The surface this binder covers is largely helical, a patch of hydrophobic side chains flanked by charged ones and bordered by loops. It belongs to a DUF6966 domain-containing protein from Hyphomicrobiales, and the binder is an antibody Fv.

Target sequence: MPLHPDILRFASALRELETHLCANDAPHWAHHIARCAASIEQSDYYGVERFLGLFGGMGSLNDLILHRNGQMLTTENDELRTLLTRSYEMADALRRERL

Starting design: VH: QVQLQQSGPGLVKPSQTLSLTCGISGDSVTSSGNAWNWLRQSPSRGLEWLGRTAYNFRWTNDYAVSMKSRITINPDTSRNQFSLQLNSVTPEDTAVYYCARGPLLYFLPPPEYRQVWGRGTLVTVSS VL: QSVLTQPPSASGTPGQRVTISCSGSSSNIGGNYVNWYQQVPGKPPKLLIYYNNKRASGVSDRFSGSKSGTSASLAISGLQSEDEADYYCEALDVSLKAAVFGGGTKLTVL

A model of the two together, with the target as the first chain:
Amino acid sequence: MPLHPDILRFASALRELETHLCANDAPHWAHHIARCAASIEQSDYYGVERFLGLFGGMGSLNDLILHRNGQMLTTENDELRTLLTRSYEMADALRRERL
Amino acid sequence: QVQLQQSGPGLVKPSQTLSLTCGISGDSVTSSGNAWNWLRQSPSRGLEWLGRTAYNFRWTNDYAVSMKSRITINPDTSRNQFSLQLNSVTPEDTAVYYCARGPLLYFLPPPEYRQVWGRGTLVTVSS
Amino acid sequence: QSVLTQPPSASGTPGQRVTISCSGSSSNIGGNYVNWYQQVPGKPPKLLIYYNNKRASGVSDRFSGSKSGTSASLAISGLQSEDEADYYCEALDVSLKAAVFGGGTKLTVL
Repeated sequence: MPLHPDILRFASALRELETHLCANDAPHWAHHIARCAASIEQSDYYGVERFLGLFGGMGSLNDLILHRNGQMLTTENDELRTLLTRSYEMADALRRERL
Repeated sequence: QVQLQQSGPGLVKPSQTLSLTCGISGDSVTSSGNAWNWLRQSPSRGLEWLGRTAYNFRWTNDYAVSMKSRITINPDTSRNQFSLQLNSVTPEDTAVYYCARGPLLYFLPPPEYRQVWGRGTLVTVSS
Repeated sequence: QSVLTQPPSASGTPGQRVTISCSGSSSNIGGNYVNWYQQVPGKPPKLLIYYNNKRASGVSDRFSGSKSGTSASLAISGLQSEDEADYYCEALDVSLKAAVFGGGTKLTVL
């Protein structure tokens, strides 16, 4: 049974985000994203709620800055912001639609 | 078109509690991606962030470490507002207090998402 | 004392370029994005620059920001009388778990 196009796009966005986090020393966050993506790929709306729940207070996914050897990674953080913005907007749209 | 309207007393006696309220029009205190902040500004200390409340499935509060023992920020969804309570005030708490909507999400770009500030409330702590 | 250090004042004449520095540490500017605010007397602060160097909506391209190491700089080119205001830098500080501000710079247009 095919997934709705919006669900497929969101799952793909989460997998790109996961890959970027793995590549940049954020395996704890990558693991959480992977769990969200897996739920979405199985048409489980809880994956949307799980993903949005990773944001909140200071020290949550909001504030993630990628570093290597104590130095901020400029290019990798610019990409992270793009991936997070895209994924968050997709999740928020799905929440409002209650698919 | 989002507007923040501040209210509360302009004079508070030492050792009492400072209470301010910020009403929101054109947006919801539960809107996604926003944080609802209190800040203050005085000649001696400049501009200071005090704390924020934000809703994203659950309410979260963050307070500046210097303020944690005295500060409470509460949302009120039924009135679409949020409040500041600061206990045990001293004359050093005299300042202009601002409420402000800002991004909860550090990574969201401002061109689509602008900060909104209240007009400010001068609170004087004096006998 | 503010967590971020700015010069208390700066000045220039119309048409000139002025820069305002902001000095911090590895726990704030060194590891996080820097924002800049303009404050005209009697009004609340207004966001000018976010993410080190991106202009907020409606902000003139005469304003630019940069960051190097634990320091940031705001530049204003083609200085105009309307630019006379207070300017603040701001960043998240991970040790304090708070937004932290500079002490502000009063810009005078001579």

Residues are numbered sequentially along each chain, not by an antibody convention. Every structure and outcome here is computed: a prediction, not an assay, settles each comparison. Each trial mutates the best design so far, the incumbent, and is judged against it.

Trial 1 makes heavy-chain L104F, and the predicted interface is far more stable. The starting design cannot be placed reliably on the target. With phenylalanine, this CDR-H3 position rests against target Phe55 and Gly57, and its backbone hydrogen-bonds to target Asn62. The broad ring may help seat the loop, since glycine leaves the target backbone accessible. This variant becomes the incumbent.

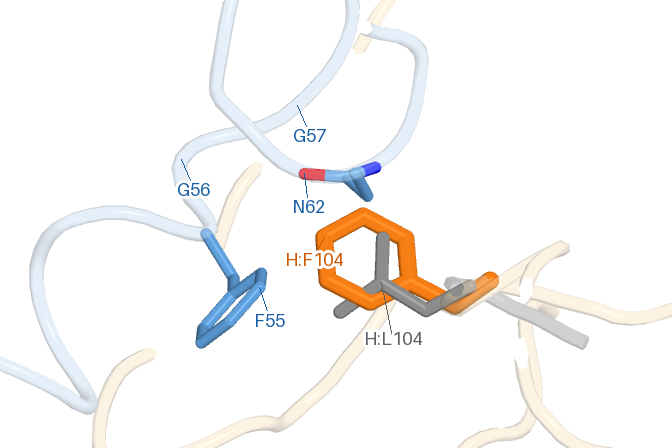
Heavy-chain L104F, with the old side chain gray, the new one orange and target Phe55, Gly56, Gly57 and Asn62 blue. Only one of the repeated predictions is pictured each time, with dashes for its possible hydrogen bonds; only those that persist from model to model count as bonds in the text.

Trial 2 combines heavy-chain R58Q + F107E with light-chain G31V, and is predicted to bind far less tightly than the incumbent. Heavy-chain Phe107 ordinarily lies among target Phe55, Asn62, Arg81, Leu84, Thr85 and Tyr88. Heavy-chain Arg58 only grazes target Gly53, while the light-chain Gly31 backbone bonds to target His67. The variant has no reliable placement. A carboxylate in the ring's largely nonpolar pocket is a likely cause, though it is not tested alone.

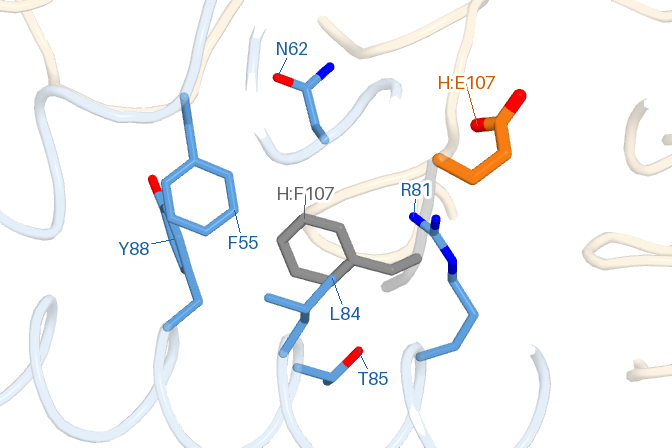
Heavy-chain F107E with target Phe55, Asn62, Arg81, Leu84, Thr85 and Tyr88.

Trial 3 combines heavy-chain F57G with light-chain N32Q + Y33K, and computed binding is reduced. Heavy-chain position 57 gives up its packing against target Glu49 and Leu52. Light-chain Lys33 forms a salt bridge with target Asp78, but loses the tyrosine's contacts with target Ile65 and Met72 and its hydrogen bond to Arg81. Light-chain position 32 stays marginal. The new charge pair apparently cannot repay the loss of the rings.

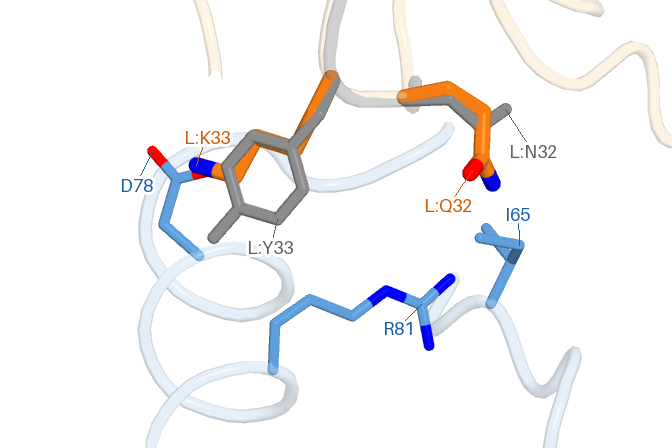
Light-chain Y33K + N32Q, superposed, with target Ile65, Asp78 and Arg81.

Trial 4 makes heavy-chain L108I, and the modelled interface is less stable. Leucine lies against target Thr85 and Tyr88, whereas isoleucine merely brushes Thr85. Nearby, heavy-chain Leu105 loses contact with target Phe55. The two isomers are similarly hydrophobic, so shape probably matters: isoleucine branches closer to the backbone.

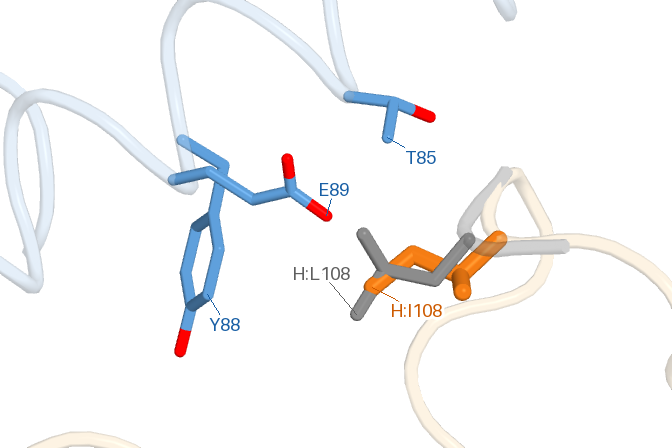
Heavy-chain L108I with target Thr85, Tyr88 and Glu89.

Trial 5 makes heavy-chain A54S, which is expected to bind less tightly. Neither residue at this CDR-H2 position holds a steady contact with the target. Elsewhere, hydrogen bonds rearrange, and heavy-chain Trp49 and Arg52 lose their packing against target Met58. The effect seems indirect, and the contacts do not establish its cause.

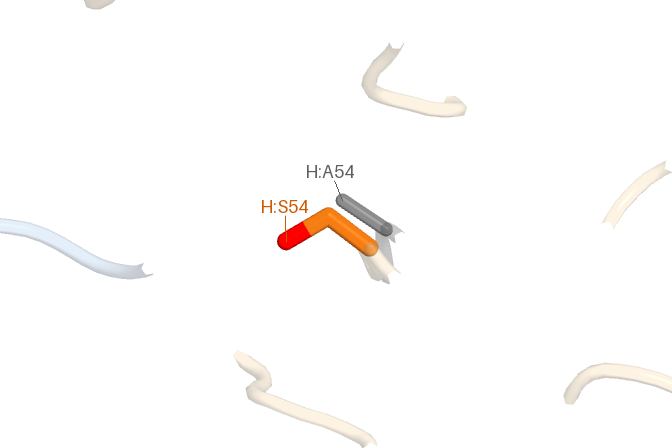
Heavy-chain A54S, with no target residue near enough to draw.

Trial 6 combines heavy-chain F104I + Y106R with light-chain Y33R, and predicted binding falls sharply. The mutations remove the heavy-chain ring against target Phe55 and Gly57, a heavy-chain tyrosine skimming target Asn62, and the light-chain ring against target Ile65 and Met72. No dependable complex emerges. Lost aromatic packing and added positive charge could both contribute.

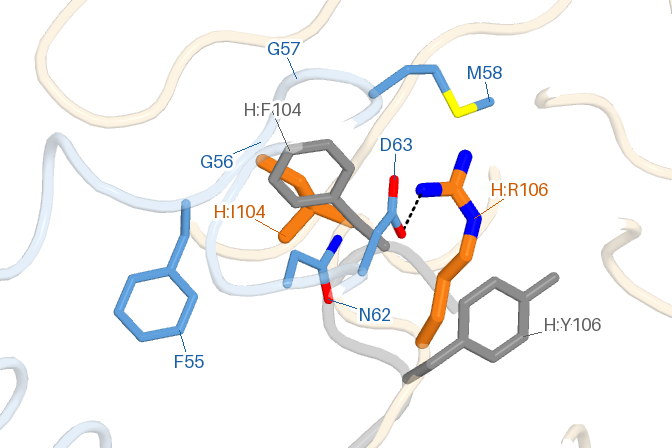
Heavy-chain F104I + Y106R with target Phe55, Gly57, Met58, Asn62 and Asp63.

Trial 7 makes heavy-chain F104G, and the computed interface is less stable. Glycine keeps neither the packing against target Phe55 and Gly57 nor the backbone hydrogen bond to target Asn62, and the binder shifts. Because a backbone bond disappears along with the side chain, the ring may be positioning the loop as well as supplying surface.

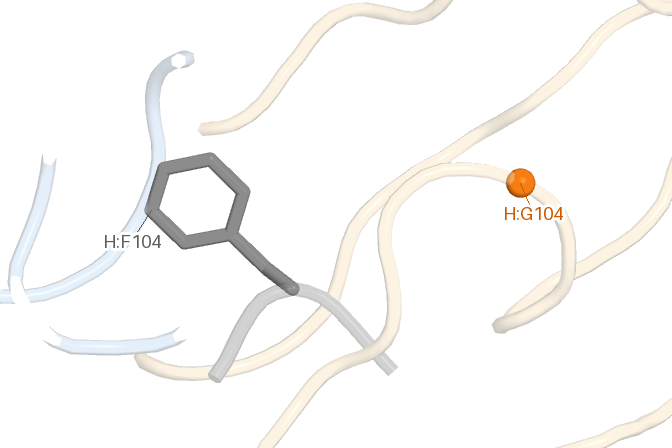
Heavy-chain F104G, superposed, with no target residue near enough to draw.

Trial 8 combines heavy-chain L108E with light-chain G30R + K97D, and is predicted to bind much less tightly. The variant finds no reliable position on the target. In the incumbent, light-chain Gly30 and Lys97 only graze target Met72 and Met58, respectively, while heavy-chain Leu108 sits against target Thr85 and Tyr88. Charging that nonpolar contact is a reasonable suspect, but every mutation here alters charge.

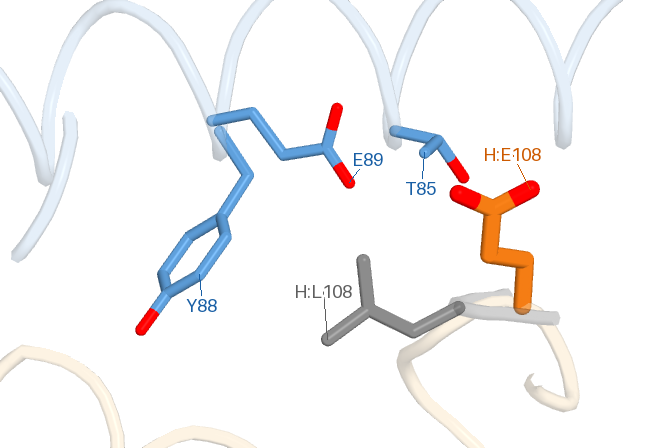
Heavy-chain L108E, superposed, with target Thr85, Tyr88 and Glu89.

Trial 9 makes heavy-chain F107Y, and modelled binding is greatly reduced. Tyrosine adds only a hydroxyl, yet the ring leaves target Phe55, Leu84, Thr85 and Tyr88 to lie against Ile65 and Arg81. The binder moves, and heavy-chain Leu108 takes over contact with target Phe55 and Leu84. The pocket probably lacks either room or a hydrogen-bond partner for the hydroxyl.

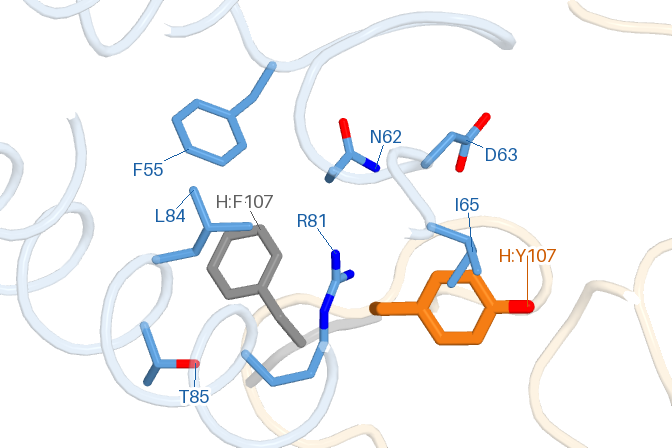
Heavy-chain F107Y with target Phe55, Asn62, Ile65, Arg81 and Leu84.

Trial 10 combines heavy-chain F104T with light-chain Y51Q + L92F, and the predicted interface is far less stable. A small polar residue replaces the ring at target Phe55 and Gly57. Also altered are light-chain Tyr51, which leans on target Arg81, and light-chain Leu92, which meets target Met58 and Asp63. The resulting complex is too uncertain to interpret, and no single mutation can be blamed. The incumbent still carries L104F alone.

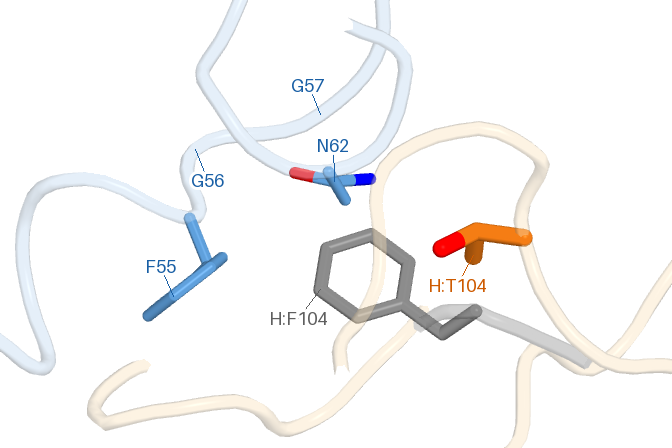
Heavy-chain F104T, superposed, with target Phe55, Gly56, Gly57 and Asn62.

Trial 11 combines heavy-chain Y106H + E112K with light-chain N32G, and is predicted to bind far more tightly. Where tyrosine only skims target Asn62, heavy-chain His106 packs against it, bonds to it through the backbone, and also hydrogen-bonds to target Asp63. Heavy-chain position 112, previously without a steady partner, forms a salt bridge to target Glu89, which gains a hydrogen bond from heavy-chain Tyr113 too. Light-chain position 32 remains peripheral.

Farther away, heavy-chain Thr30 and Phe57 engage target Arg96 and Arg95, respectively, while some packing on target Met58 is lost. A better match to the acidic residues plausibly explains the gain, although the mutations are not separated. All three join L104F in the new incumbent.

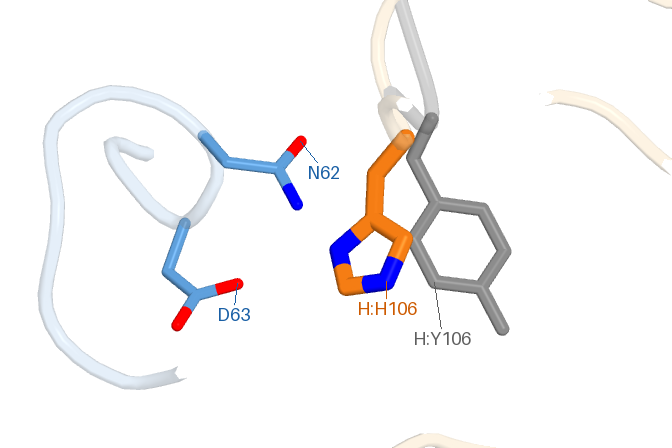
Heavy-chain Y106H with target Asn62 and Asp63.

Trial 12 combines heavy-chain L108G with light-chain Y33F + K54N, and computed binding drops steeply. Heavy-chain position 108 loses target Thr85 and Tyr88. Light-chain Phe33, lacking a hydroxyl, no longer bonds to target Arg81 and lies against His67 instead, while light-chain Asn54 cannot keep lysine's salt bridge to target Asp78. The binder shifts, perhaps because both chains lose anchors together.

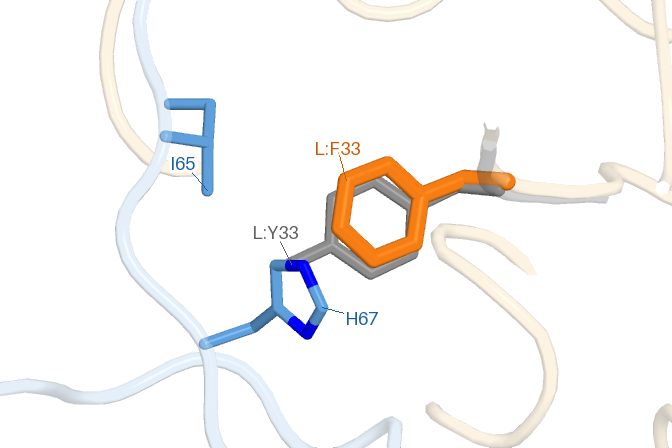
Light-chain Y33F, superposed, with target Ile65 and His67.

Trial 13 makes heavy-chain L108F, and the modelled interface is much less stable. The ring retains target Thr85 and Tyr88 and also reaches Phe55, Asn62 and Leu84. These, however, line the pocket that heavy-chain Phe107 fills in the incumbent. The binder moves, breaking the hydrogen bonds from heavy-chain Thr30 and Ser32 to target Arg96 and Asp92. The neighboring rings may compete for one site, so that a local gain in contact costs the whole interface.

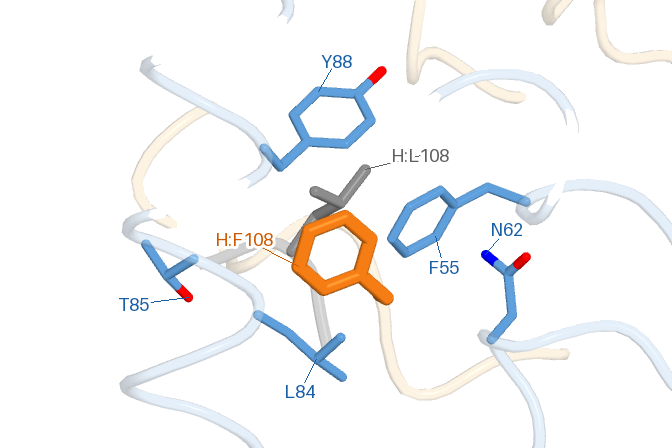
Heavy-chain L108F, superposed, with target Phe55, Asn62, Leu84, Thr85 and Tyr88.

Trial 14 makes heavy-chain R52Y + Y55W + F57L, which is expected to bind less tightly. Within CDR-H2, heavy-chain position 52 stays marginal and position 55 loses its slight contact with target Arg95 and Arg96. Heavy-chain Leu57 keeps target Leu52 but exchanges Arg95 for Glu49. Aromatic rings pack well against arginine, so a looser hold on target Arg95 may contribute.

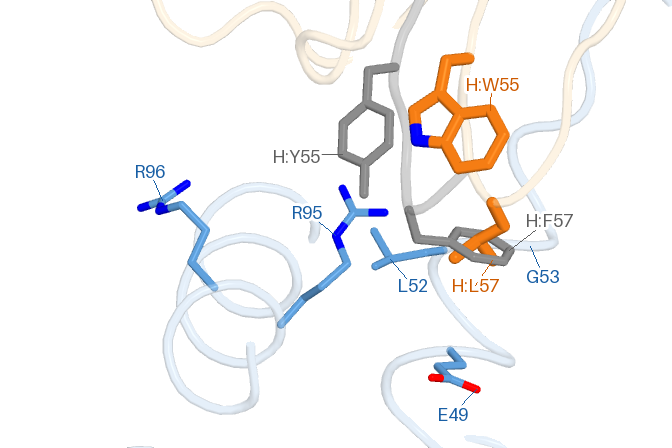
Heavy-chain F57L + Y55W with target Glu49, Leu52, Gly53, Arg95 and Arg96.

Trial 15 makes heavy-chain F57G + F107Y + L108R, and predicted binding is severely reduced. These mutations strip the ring from target Leu52 and Arg95, add a hydroxyl at the pocket around target Phe55 and Leu84, and put a charge where leucine meets target Thr85 and Tyr88. No trustworthy placement remains. The result agrees with F107Y alone in trial 9, though the other changes may compound it.

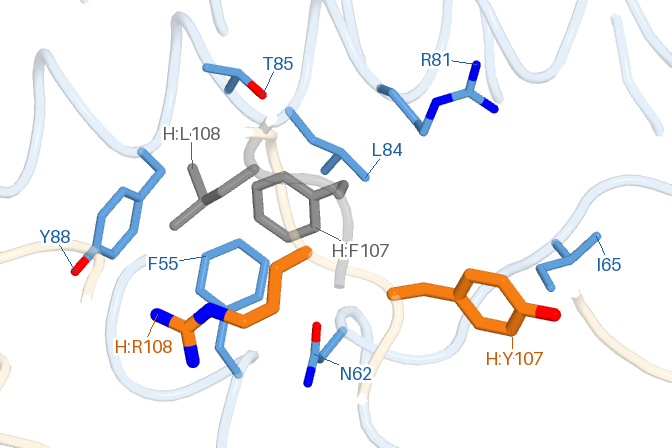
Heavy-chain F107Y + L108R, superposed, with target Phe55, Arg81, Leu84, Thr85 and Tyr88.

Trial 16 makes heavy-chain S31Y + S32H + N56M, and the computed interface is far less stable. Heavy-chain position 31 still only brushes target Arg96. Heavy-chain His32 trades serine's hydrogen bond to target Asp92 for packing against Arg95. Heavy-chain Met56 trades asparagine's bond to the target Leu52 backbone for packing against Leu52, Phe55 and Tyr88. Added bulk appears to be a poor substitute for these directional bonds.

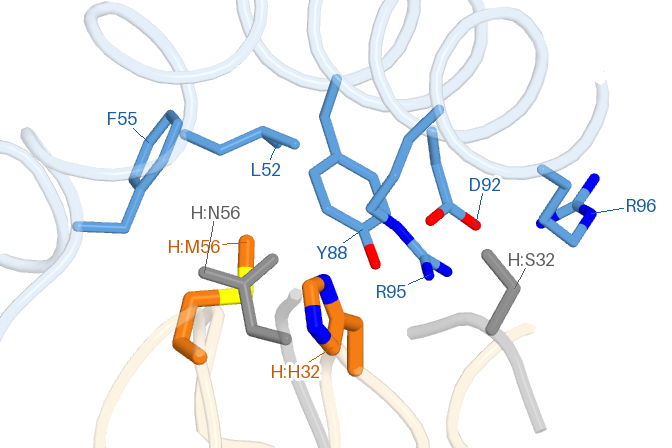
Heavy-chain N56M + S32H with target Leu52, Phe55, Tyr88, Asp92 and Arg95.

Trial 17 makes heavy-chain F107L, which is predicted to bind far less tightly. Leucine loses the pocket and the backbone hydrogen bond to target Thr85, and only grazes target Asn62 and Asp63 as the binder shifts. Together with the tyrosine result, this suggests that the site needs a side chain both aromatic and nonpolar.

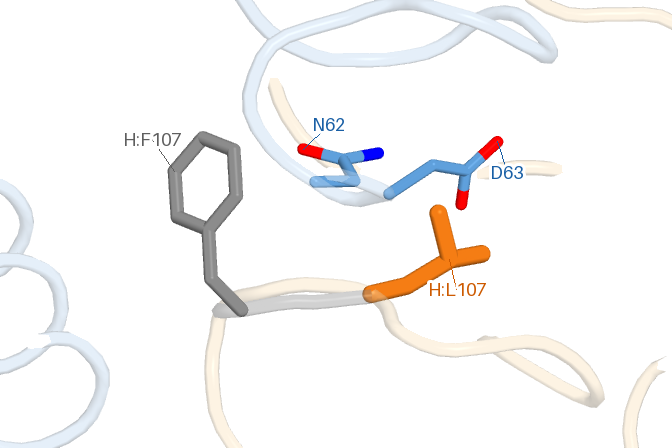
Heavy-chain F107L, superposed, with target Asn62 and Asp63.

Trial 18 combines heavy-chain T30W + H106Y with light-chain K97Y, and modelled binding is reduced. Heavy-chain Trp30 loses the backbone hydrogen bond to target Arg96. Heavy-chain Tyr106 keeps target Asn62 and adds Met58, but lacks histidine's bond to Asp63. Light-chain position 97 meets target Met58 either way. The lost hydrogen bonds offer a plausible explanation, though their shares are unknown.

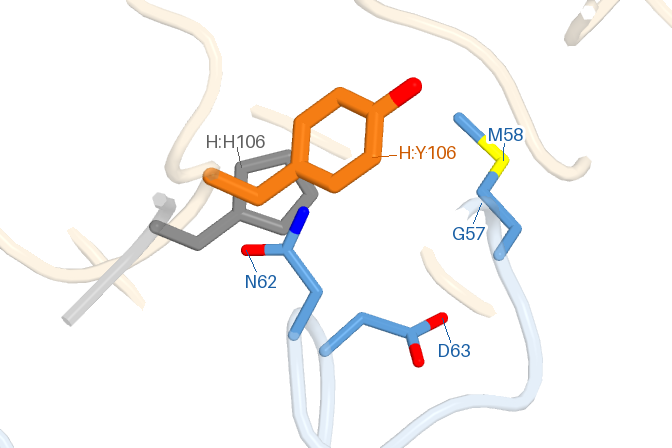
Heavy-chain H106Y with target Gly57, Met58, Asn62 and Asp63.

The best design overall is therefore that of trial 11, carrying heavy-chain L104F + Y106H + E112K and light-chain N32G. Its interface is confidently modelled, and its predicted binding is far better than that of the starting design.

Final design: VH: QVQLQQSGPGLVKPSQTLSLTCGISGDSVTSSGNAWNWLRQSPSRGLEWLGRTAYNFRWTNDYAVSMKSRITINPDTSRNQFSLQLNSVTPEDTAVYYCARGPFLHFLPPPKYRQVWGRGTLVTVSS VL: QSVLTQPPSASGTPGQRVTISCSGSSSNIGGGYVNWYQQVPGKPPKLLIYYNNKRASGVSDRFSGSKSGTSASLAISGLQSEDEADYYCEALDVSLKAAVFGGGTKLTVL

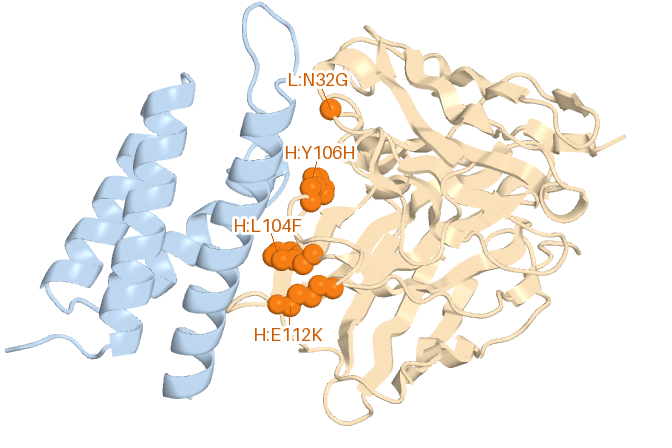
The whole final complex, with the target pale blue, the binder pale orange and side chains that differ from the start as orange spheres.

Against this target, the predictions favor a closely fitted hydrophobic center on CDR-H3. Heavy-chain Phe107 fills the pocket around target Phe55, Leu84, Thr85 and Tyr88, supported by heavy-chain Leu105, Leu108 and Pro109. Neither tyrosine nor leucine replaces that phenylalanine, and heavy-chain position 108 prefers leucine to isoleucine or phenylalanine. Phenylalanine is also favored at heavy-chain position 104, although it is not among the final design's steady contacts and may serve partly to shape the loop.

Around this center, the favored design meets the target's acids with hydrogen-bond donors and positive charges: heavy-chain His106 at target Asp63, heavy-chain Lys112 and Tyr113 at target Glu89, heavy-chain Ser32 at target Asp92, and light-chain Lys54 at target Asp78. Compact heavy-chain Thr30 and Asn56 supply further hydrogen bonds, while the rings of heavy-chain Phe57 and light-chain Tyr33 and Tyr51 lie against target arginines. These outer preferences are less certain, since they rest on combined mutations or on contacts alone. The predictions argue against charges in the hydrophobic center, against stripping away contacting rings, and against added bulk that gains local packing at the price of existing hydrogen bonds.